Biochemist: The target is a DUF4625 domain-containing protein from Adhaeribacter aerolatus, possibly just one domain of it: MYLLVACKKDDKVYPIKTYLIESNEQITKMDNNWTDYLTKEIQIVKGNKSVHISLDMSATGVEGTPEIAFRAKVGTQYSNPSLVKWVTYNALEKPHAEFLIENVAAGKYDIGIQWKAITGSITTSQFHQSDSYNRVFIVEYPRN

The starting design is a 63-residue minibinder: GSDDDRAILQALAIIMPELLFRIRSSRSGPEDRRAYRRYLRLFRRIKRRYLRRQGRRASRDLQ

The predicted pose of the binder on its target:
Amino acid sequence: MYLLVACKKDDKVYPIKTYLIESNEQITKMDNNWTDYLTKEIQIVKGNKSVHISLDMSATGVEGTPEIAFRAKVGTQYSNPSLVKWVTYNALEKPHAEFLIENVAAGKYDIGIQWKAITGSITTSQFHQSDSYNRVFIVEYPRN
Amino acid sequence: GSDDDRAILQALAIIMPELLFRIRSSRSGPEDRRAYRRYLRLFRRIKRRYLRRQGRRASRDLQ
Repeated sequence: MYLLVACKKDDKVYPIKTYLIESNEQITKMDNNWTDYLTKEIQIVKGNKSVHISLDMSATGVEGTPEIAFRAKVGTQYSNPSLVKWVTYNALEKPHAEFLIENVAAGKYDIGIQWKAITGSITTSQFHQSDSYNRVFIVEYPRN
Repeated sequence: GSDDDRAILQALAIIMPELLFRIRSSRSGPEDRRAYRRYLRLFRRIKRRYLRRQGRRASRDLQ
């Protein structure tokens, strides 16, 4: 969908830049503070960009019936959060969330996902399957 | 200290879901269920202590 909007410009298709952050490390979230999960320093060369950030995670509840908030960040700009609940406290869940942050000026930013444990605790799963990694995918669109 | 608590919590967070998975899949004995309950109590106790320390540090930093 987003590519169709970019391709409708009058004479040239603007390049889309993509970034992938993967982790096979088990990471536990247990505190009710926003902290970085997977972020990367990215140079935005030309301003008025939109940044799409998506999260794929595989995580099990450690204790409680976890509720975890996820949000995207671009430097000090933050998305609205997305909340994910684990149905039971040991369930394996595969959260997916997508975020859009618009009006990004030129500059260097830490871009990625933050998380907060509203209740309970989770730990991310270690996968060796090709399609099951914990990852953050970042797409820099040529303009808003 | 706080670093030790963080490490213990991380270790328990790895072990506990595996034990509970075995219990849920009927591949466990009574010892696994006892171990899980002990680990859960320990995790909650250490987590509470760890988060209290984090709150005190945040308060001092704001002064």

Where do they meet?

Structural biologist: Two binder helices lie across the target's strands and loops. The first covers target Gln26, Thr28, Met30, Thr60, Val62 and Asn90, and the second reaches Asp31, Glu63, Gly120 and Ser121. The structures and outcomes are all computed, with no binding measurements behind them.

Biochemist: Trial 1 is Leu9→Ala, shortening a first-helix residue that rests on target Met30. Is it beneficial, detrimental or neutral?

Structural biologist: Detrimental, by prediction, and no reliable binding pose emerges. Leucine's hydrophobic contact probably helps hold this starting interface together.

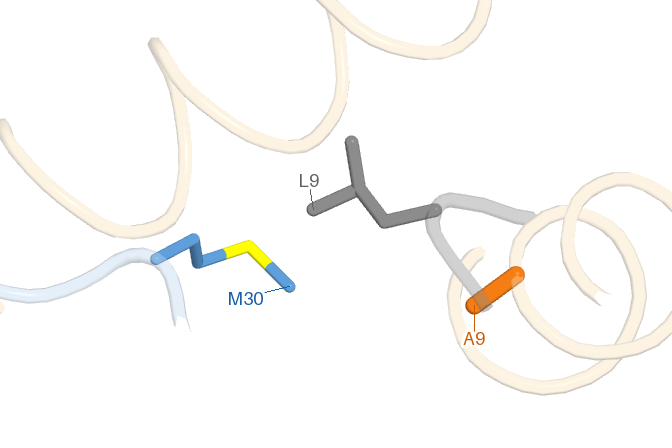
Leu9→Ala overlaid on the earlier pose near target Met30, with the old side chain gray, the new one orange and target residues blue. These views use one predicted model apiece and draw its polar contacts as dashes; the description keeps to bonds found in a majority of the models.

Biochemist: Trial 2 is Leu20→Ser + Phe43→Val. The leucine touches target Tyr89 and Asn90, and the phenylalanine, on the second helix, touches Val62, Glu63 and Ser121. Does binding increase, decrease or stay unchanged?

Structural biologist: Predicted binding decreases sharply, and the placement becomes uncertain. Both mutations remove hydrophobic surface, so either could be responsible.

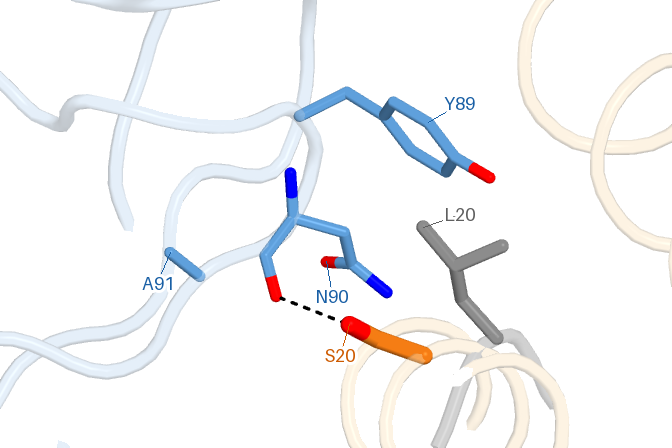
Leu20→Ser beside target Tyr89, Asn90 and Ala91.

Biochemist: Trial 3 is Gln10→Pro. The glutamine hydrogen-bonds to target Thr28 and the backbone of Gln26. Does affinity improve?

Structural biologist: No, predicted affinity falls, with no dependable pose. Proline cannot make those side-chain bonds and may also distort the helix.

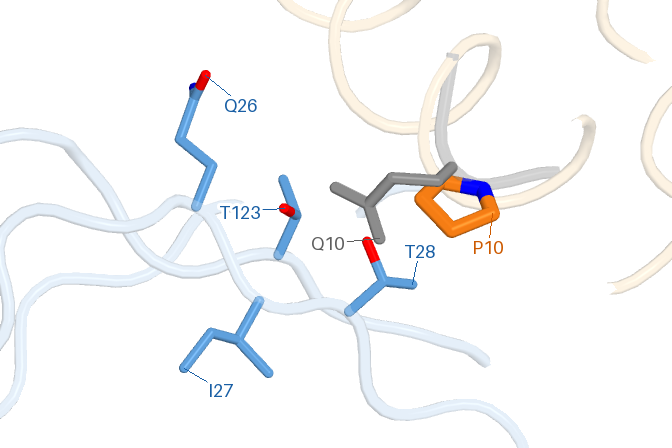
Gln10→Pro beside target Gln26, Ile27, Thr28 and Thr123.

Biochemist: Trial 4 is Leu40→Phe + Phe43→Glu. Leu40 grazes target Glu63, which Phe43 also lies against. What is the verdict?

Structural biologist: Strongly detrimental in the prediction, leaving no clear docking. A carboxylate beside Glu63 could be repelled, though the bulkier residue at 40 may contribute.

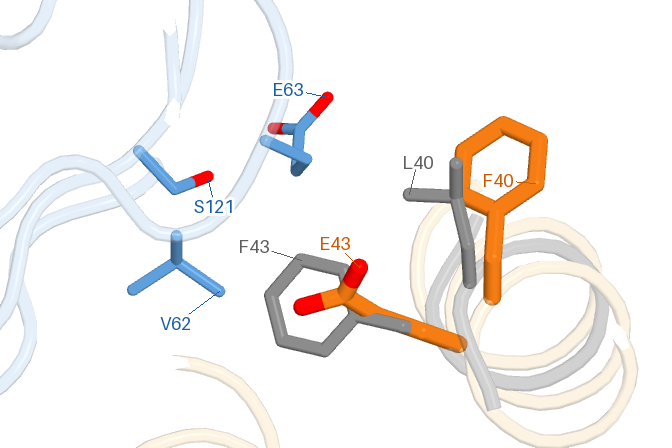
Leu40→Phe + Phe43→Glu overlaid on the earlier pose near target Val62, Glu63 and Ser121.

Biochemist: Trial 5 is Ala13→Gly + Glu18→Gly, both in the first helix. Ala13 sits on target Thr28 and Val62, while Glu18 has no consistent partner. How does binding change?

Structural biologist: Predicted binding increases, and this becomes the best design so far. Gly13 makes a backbone hydrogen bond to target Thr123, while Gly18 stays out of contact. Binder Gln10 also gains target Ile27, and Pro17 gains Val62. Losing the methyl group may let the helix settle closer, but neither mutation is tested alone.

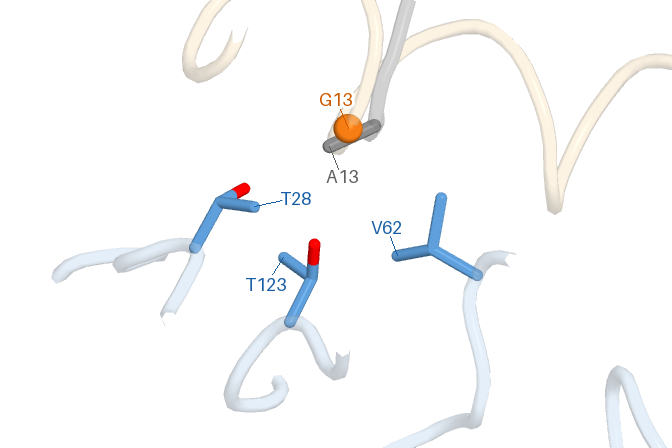
Ala13→Gly beside target Thr28, Val62 and Thr123.

Biochemist: Trial 6 is Lys47→Met + Leu51→Ile + Gln54→Thr, along the second helix. Lys47 forms a salt bridge with target Glu63, hydrogen-bonds to Ser121 and the Gly120 backbone, and touches Met30. Leu51 meets target Asp31, and Gln54 brushes Asn33. Is there an affinity gain?

Structural biologist: No, a large loss is predicted, and the pose is unresolved. Methionine lacks the charged amine behind lysine's polar network, a plausible cause, although the two branched replacements could also weaken the helix.

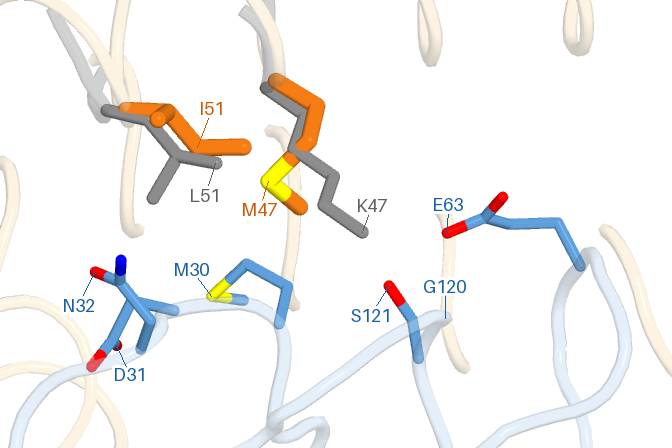
Lys47→Met + Leu51→Ile overlaid on the earlier pose near target Met30, Asp31, Glu63, Gly120 and Ser121.

Biochemist: Trial 7 is Gln10→Glu. The glutamine now bonds to the backbones of target Gln26 and Thr28 and leans on Ile27. Helpful, harmful or neutral?

Structural biologist: The prediction is harmful. Glutamate keeps only a faint contact with Thr28. Like proline, it lacks a side-chain hydrogen-bond donor, which suggests that glutamine's amide matters here.

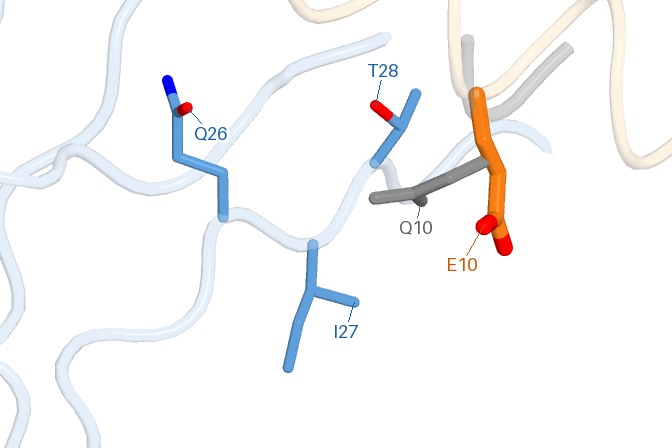
Gln10→Glu beside target Gln26, Ile27 and Thr28.

Biochemist: Trial 8 is Arg6→Ala + Leu9→Lys + Lys47→Arg. Arg6 skims target Thr28, Met30 and Asp31, Leu9 rests on Met30, and Lys47 holds its network around Glu63. Which way does binding go?

Structural biologist: Far down, by prediction, with no trustworthy pose. Arginine keeps the charge at 47 but may not fit lysine's space, and Lys9 puts a charge by hydrophobic Met30. The three effects cannot be separated.

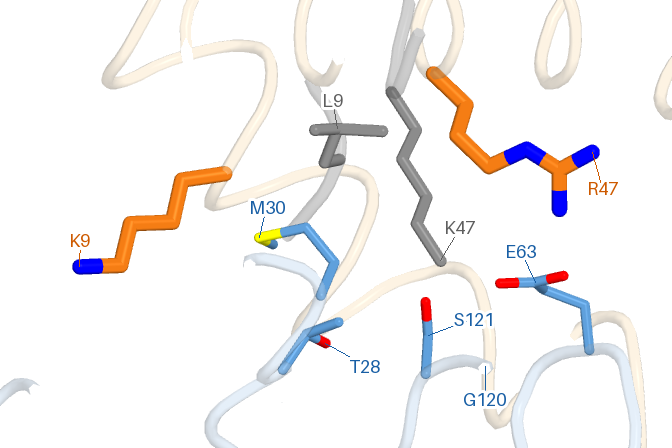
Leu9→Lys + Lys47→Arg overlaid on the earlier pose near target Thr28, Met30, Glu63, Gly120 and Ser121.

Biochemist: Trial 9 is Gly13→Ser + Met16→Val. Gly13 has its backbone bond to target Thr123, and Met16 lies on Val62. Does this raise affinity?

Structural biologist: No, predicted affinity drops steeply and the binder has no settled position. Serine may crowd the close approach at 13, or valine may fall short of Val62.

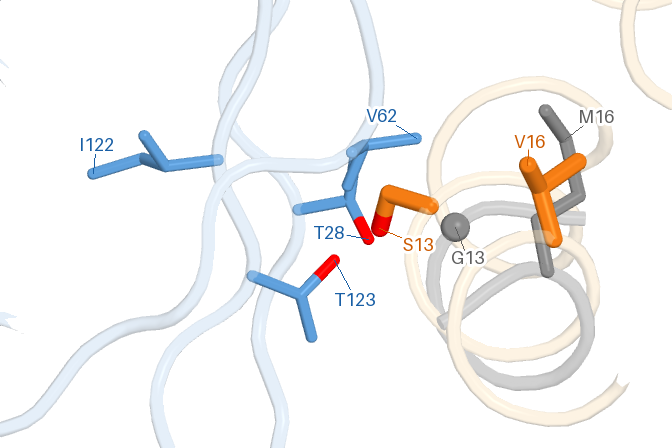
Gly13→Ser + Met16→Val overlaid on the earlier pose near target Thr28, Val62, Ile122 and Thr123.

Biochemist: Trial 10 is Pro17→Phe, at a first-helix position touching target Thr60 and Val62. How would you label it?

Structural biologist: Strongly beneficial in the prediction, making it the best design so far. Phe17 spreads across target Thr60, Thr123, Ser125 and Gln129. Binder Leu20 gains target Val62 as Phe43 loses it, Phe21 reaches Gln129, and Arg24 hydrogen-bonds to Thr60. The ring probably covers surface that proline leaves open, and removing proline may also steady the helix.

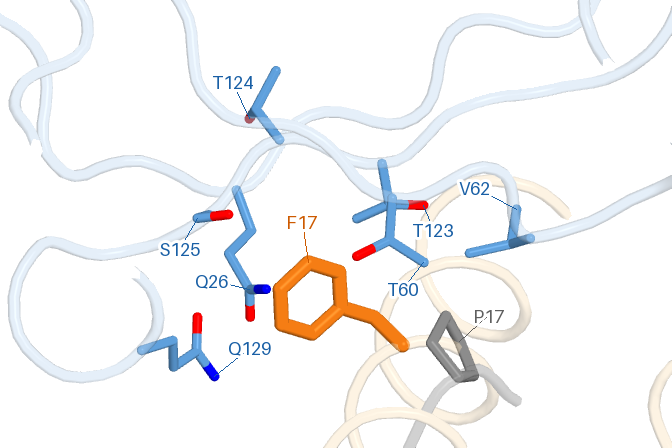
Pro17→Phe beside target Thr60, Val62, Thr123, Ser125 and Gln129.

Biochemist: Trial 11 is Lys47→Phe. The lysine retains its partners and now also bonds to the target's Met30 backbone. Is binding stronger, weaker or unchanged?

Structural biologist: Much weaker, as modelled, with no convincing pose. This isolates position 47, and a nonpolar ring presumably cannot satisfy the oxygen atoms gathered around the amine.

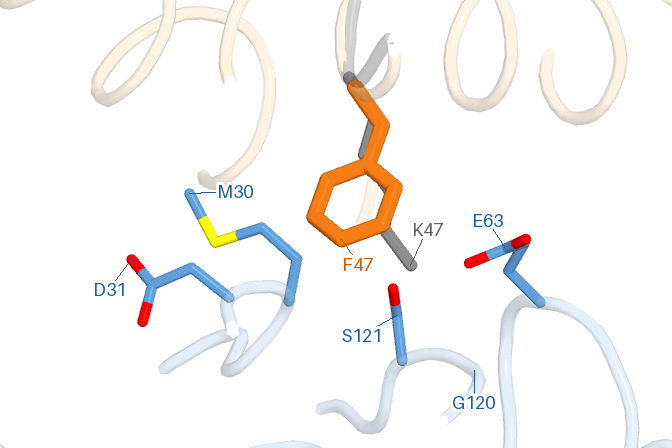
Lys47→Phe overlaid on the earlier pose near target Met30, Asp31, Glu63, Gly120 and Ser121.

Biochemist: Trial 12 is Ile14→Arg + Asp32→Phe. Ile14 rests against target Gln26, while Asp32, on the second helix, makes no lasting contact. Any gain in affinity?

Structural biologist: No, predicted affinity is greatly reduced and the docking is uncertain. Arginine may fit poorly against Gln26, but an effect of Phe32 on the binder's fold cannot be excluded.

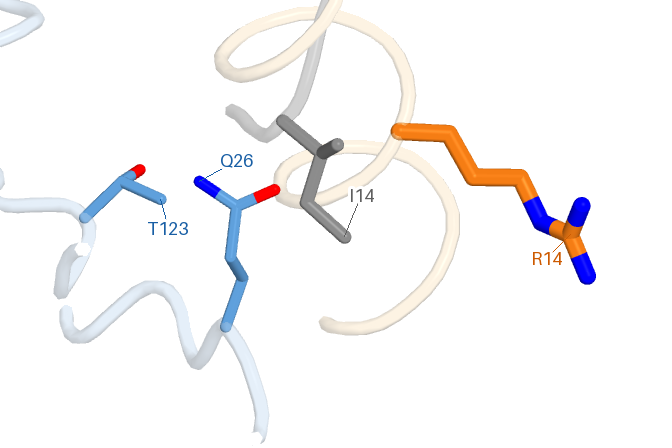
Ile14→Arg overlaid on the earlier pose near target Gln26 and Thr123.

Biochemist: Trial 13 is Leu9→Ala + Leu20→Ala. Leu9 touches target Met30, and Leu20 now spans Thr60, Val62 and Asn90. Beneficial, detrimental or neutral?

Structural biologist: About neutral by prediction, so it is not kept. Ala9 still meets Met30, now joined by binder Phe43, and Ala20 keeps only Asn90. Binder Phe21, Arg24 and Lys47 lose their links to target Gln129, Thr60 and Gly120, respectively. Since Leu9→Ala hurts the starting design, the improved interface may tolerate it better, or Ala20 may offset it.

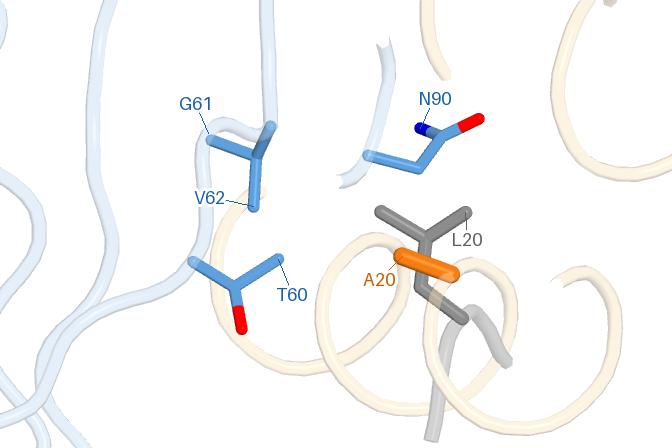
Leu20→Ala beside target Thr60, Gly61, Val62 and Asn90.

Biochemist: Trial 14 is Arg6→Pro + Arg24→Leu + Leu51→Val. Arg6 just reaches target Met30, Arg24 hydrogen-bonds to Thr60 and the Asn90 backbone, and Leu51 sits on Asp31. What happens to binding?

Structural biologist: A large decrease is predicted, without a reliable pose. Leucine cannot replace arginine's hydrogen bonds, and proline and valine suit helices poorly, so the cause is ambiguous.

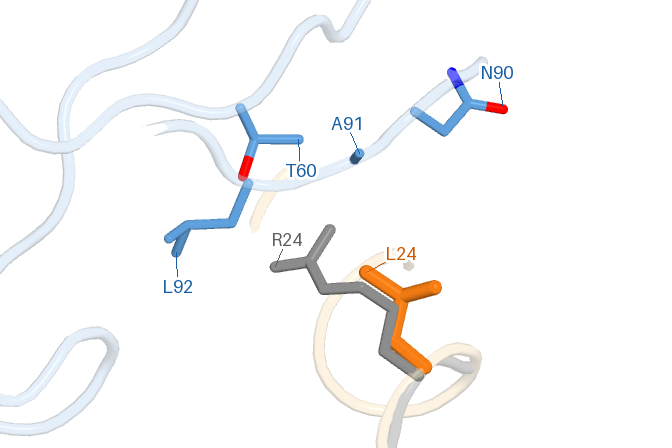
Arg24→Leu overlaid on the earlier pose near target Thr60, Asn90, Ala91 and Leu92.

Biochemist: Trial 15 is Phe43→Arg. The ring now lies against target Thr28, Glu63 and Ser121. Is this an affinity-raising mutation?

Structural biologist: No, computed affinity falls sharply, and no clear pose remains. Although arginine could in principle pair with Glu63, this spot seems to prefer a broad nonpolar face, consistent with the valine and glutamate variants.

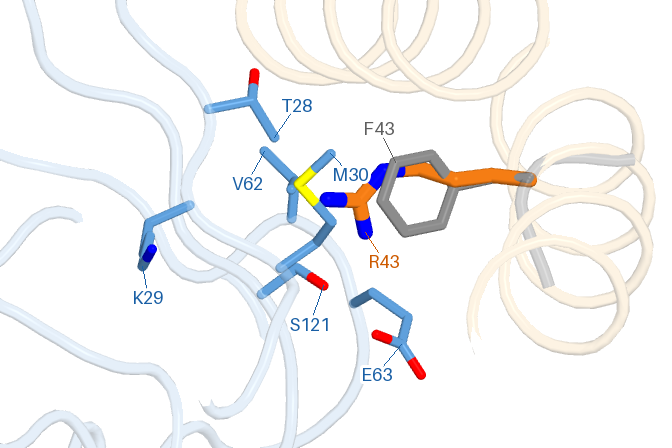
Phe43→Arg overlaid on the earlier pose near target Thr28, Met30, Val62, Glu63 and Ser121.

Biochemist: Trial 16 is Asp3→Ala + Leu20→Ala + Phe21→His. Asp3 has no regular partner, Leu20 covers target Thr60, Val62 and Asn90, and Phe21 touches Gln129. What label does it get?

Structural biologist: Beneficial, by prediction, and it becomes the best design so far. Ala20 touches only target Asn90, neither Ala3 nor His21 holds a contact, and binder Tyr50 loses a hydrogen bond to target Asp31. The contacts do not explain the gain, and no single mutation can take the credit.

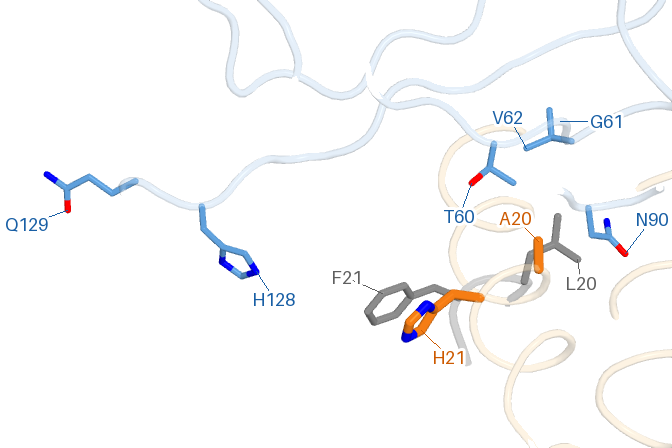
Leu20→Ala + Phe21→His beside target Thr60, Val62, Asn90, His128 and Gln129.

Biochemist: Trial 17 is Leu9→Phe + Lys47→Val. Both original residues touch target Met30, and the lysine also binds Glu63, Gly120 and Ser121. Does binding rise, fall or hold?

Structural biologist: Predicted binding falls greatly, with no credible placement. Losing lysine's network is the likely cause, though Phe9 might also crowd Met30.

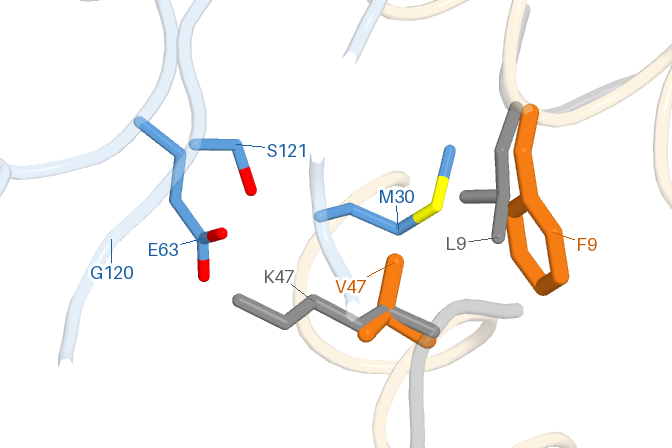
Leu9→Phe + Lys47→Val overlaid on the earlier pose near target Met30, Glu63, Gly120 and Ser121.

Biochemist: Which design is best overall?

Structural biologist: The one from trial 16, carrying Asp3→Ala + Ala13→Gly + Pro17→Phe + Glu18→Gly + Leu20→Ala + Phe21→His. Its modelled interface is confident, and its predicted binding is far better than the start's: GSADDRAILQALGIIMFGLAHRIRSSRSGPEDRRAYRRYLRLFRRIKRRYLRRQGRRASRDLQ

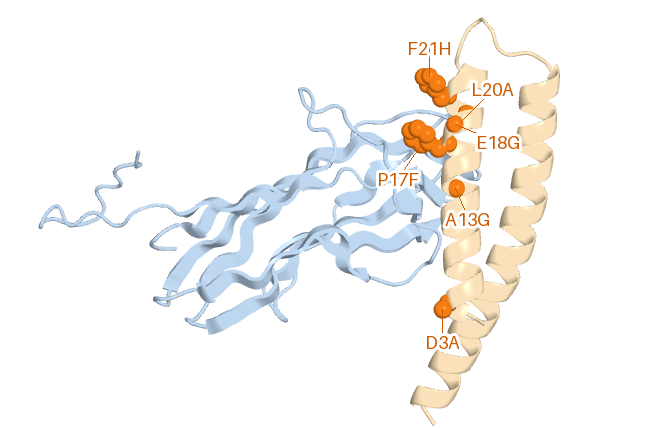
The final complex, with the target pale blue, the binder pale orange and side chains that differ from the start as orange spheres.

Biochemist: So what does this target want from a binder?

Structural biologist: On the first helix, the predictions favor phenylalanine at 17 over target Thr60, Thr123 and Ser125, the clearest single gain. They favor glutamine at 10 for bonding to the target backbone and, less certainly, glycine at 13 for a close approach to Thr123. On the second helix, they favor phenylalanine at 43 against target Thr28, Glu63 and Ser121, and lysine at 47 to link Met30, Glu63, Gly120 and Ser121.

Binder Leu9, Ile14 and Met16 add hydrophobic contacts, Arg24 and Tyr36 bond to target Asn90, and Arg44 pairs with Glu63, though the evidence for each is weaker. Position 20 can be as small as alanine. The predictions argue against proline or glutamate at 10, charged or small residues at 43, and replacing Lys47, since every variant lacking it fares far worse.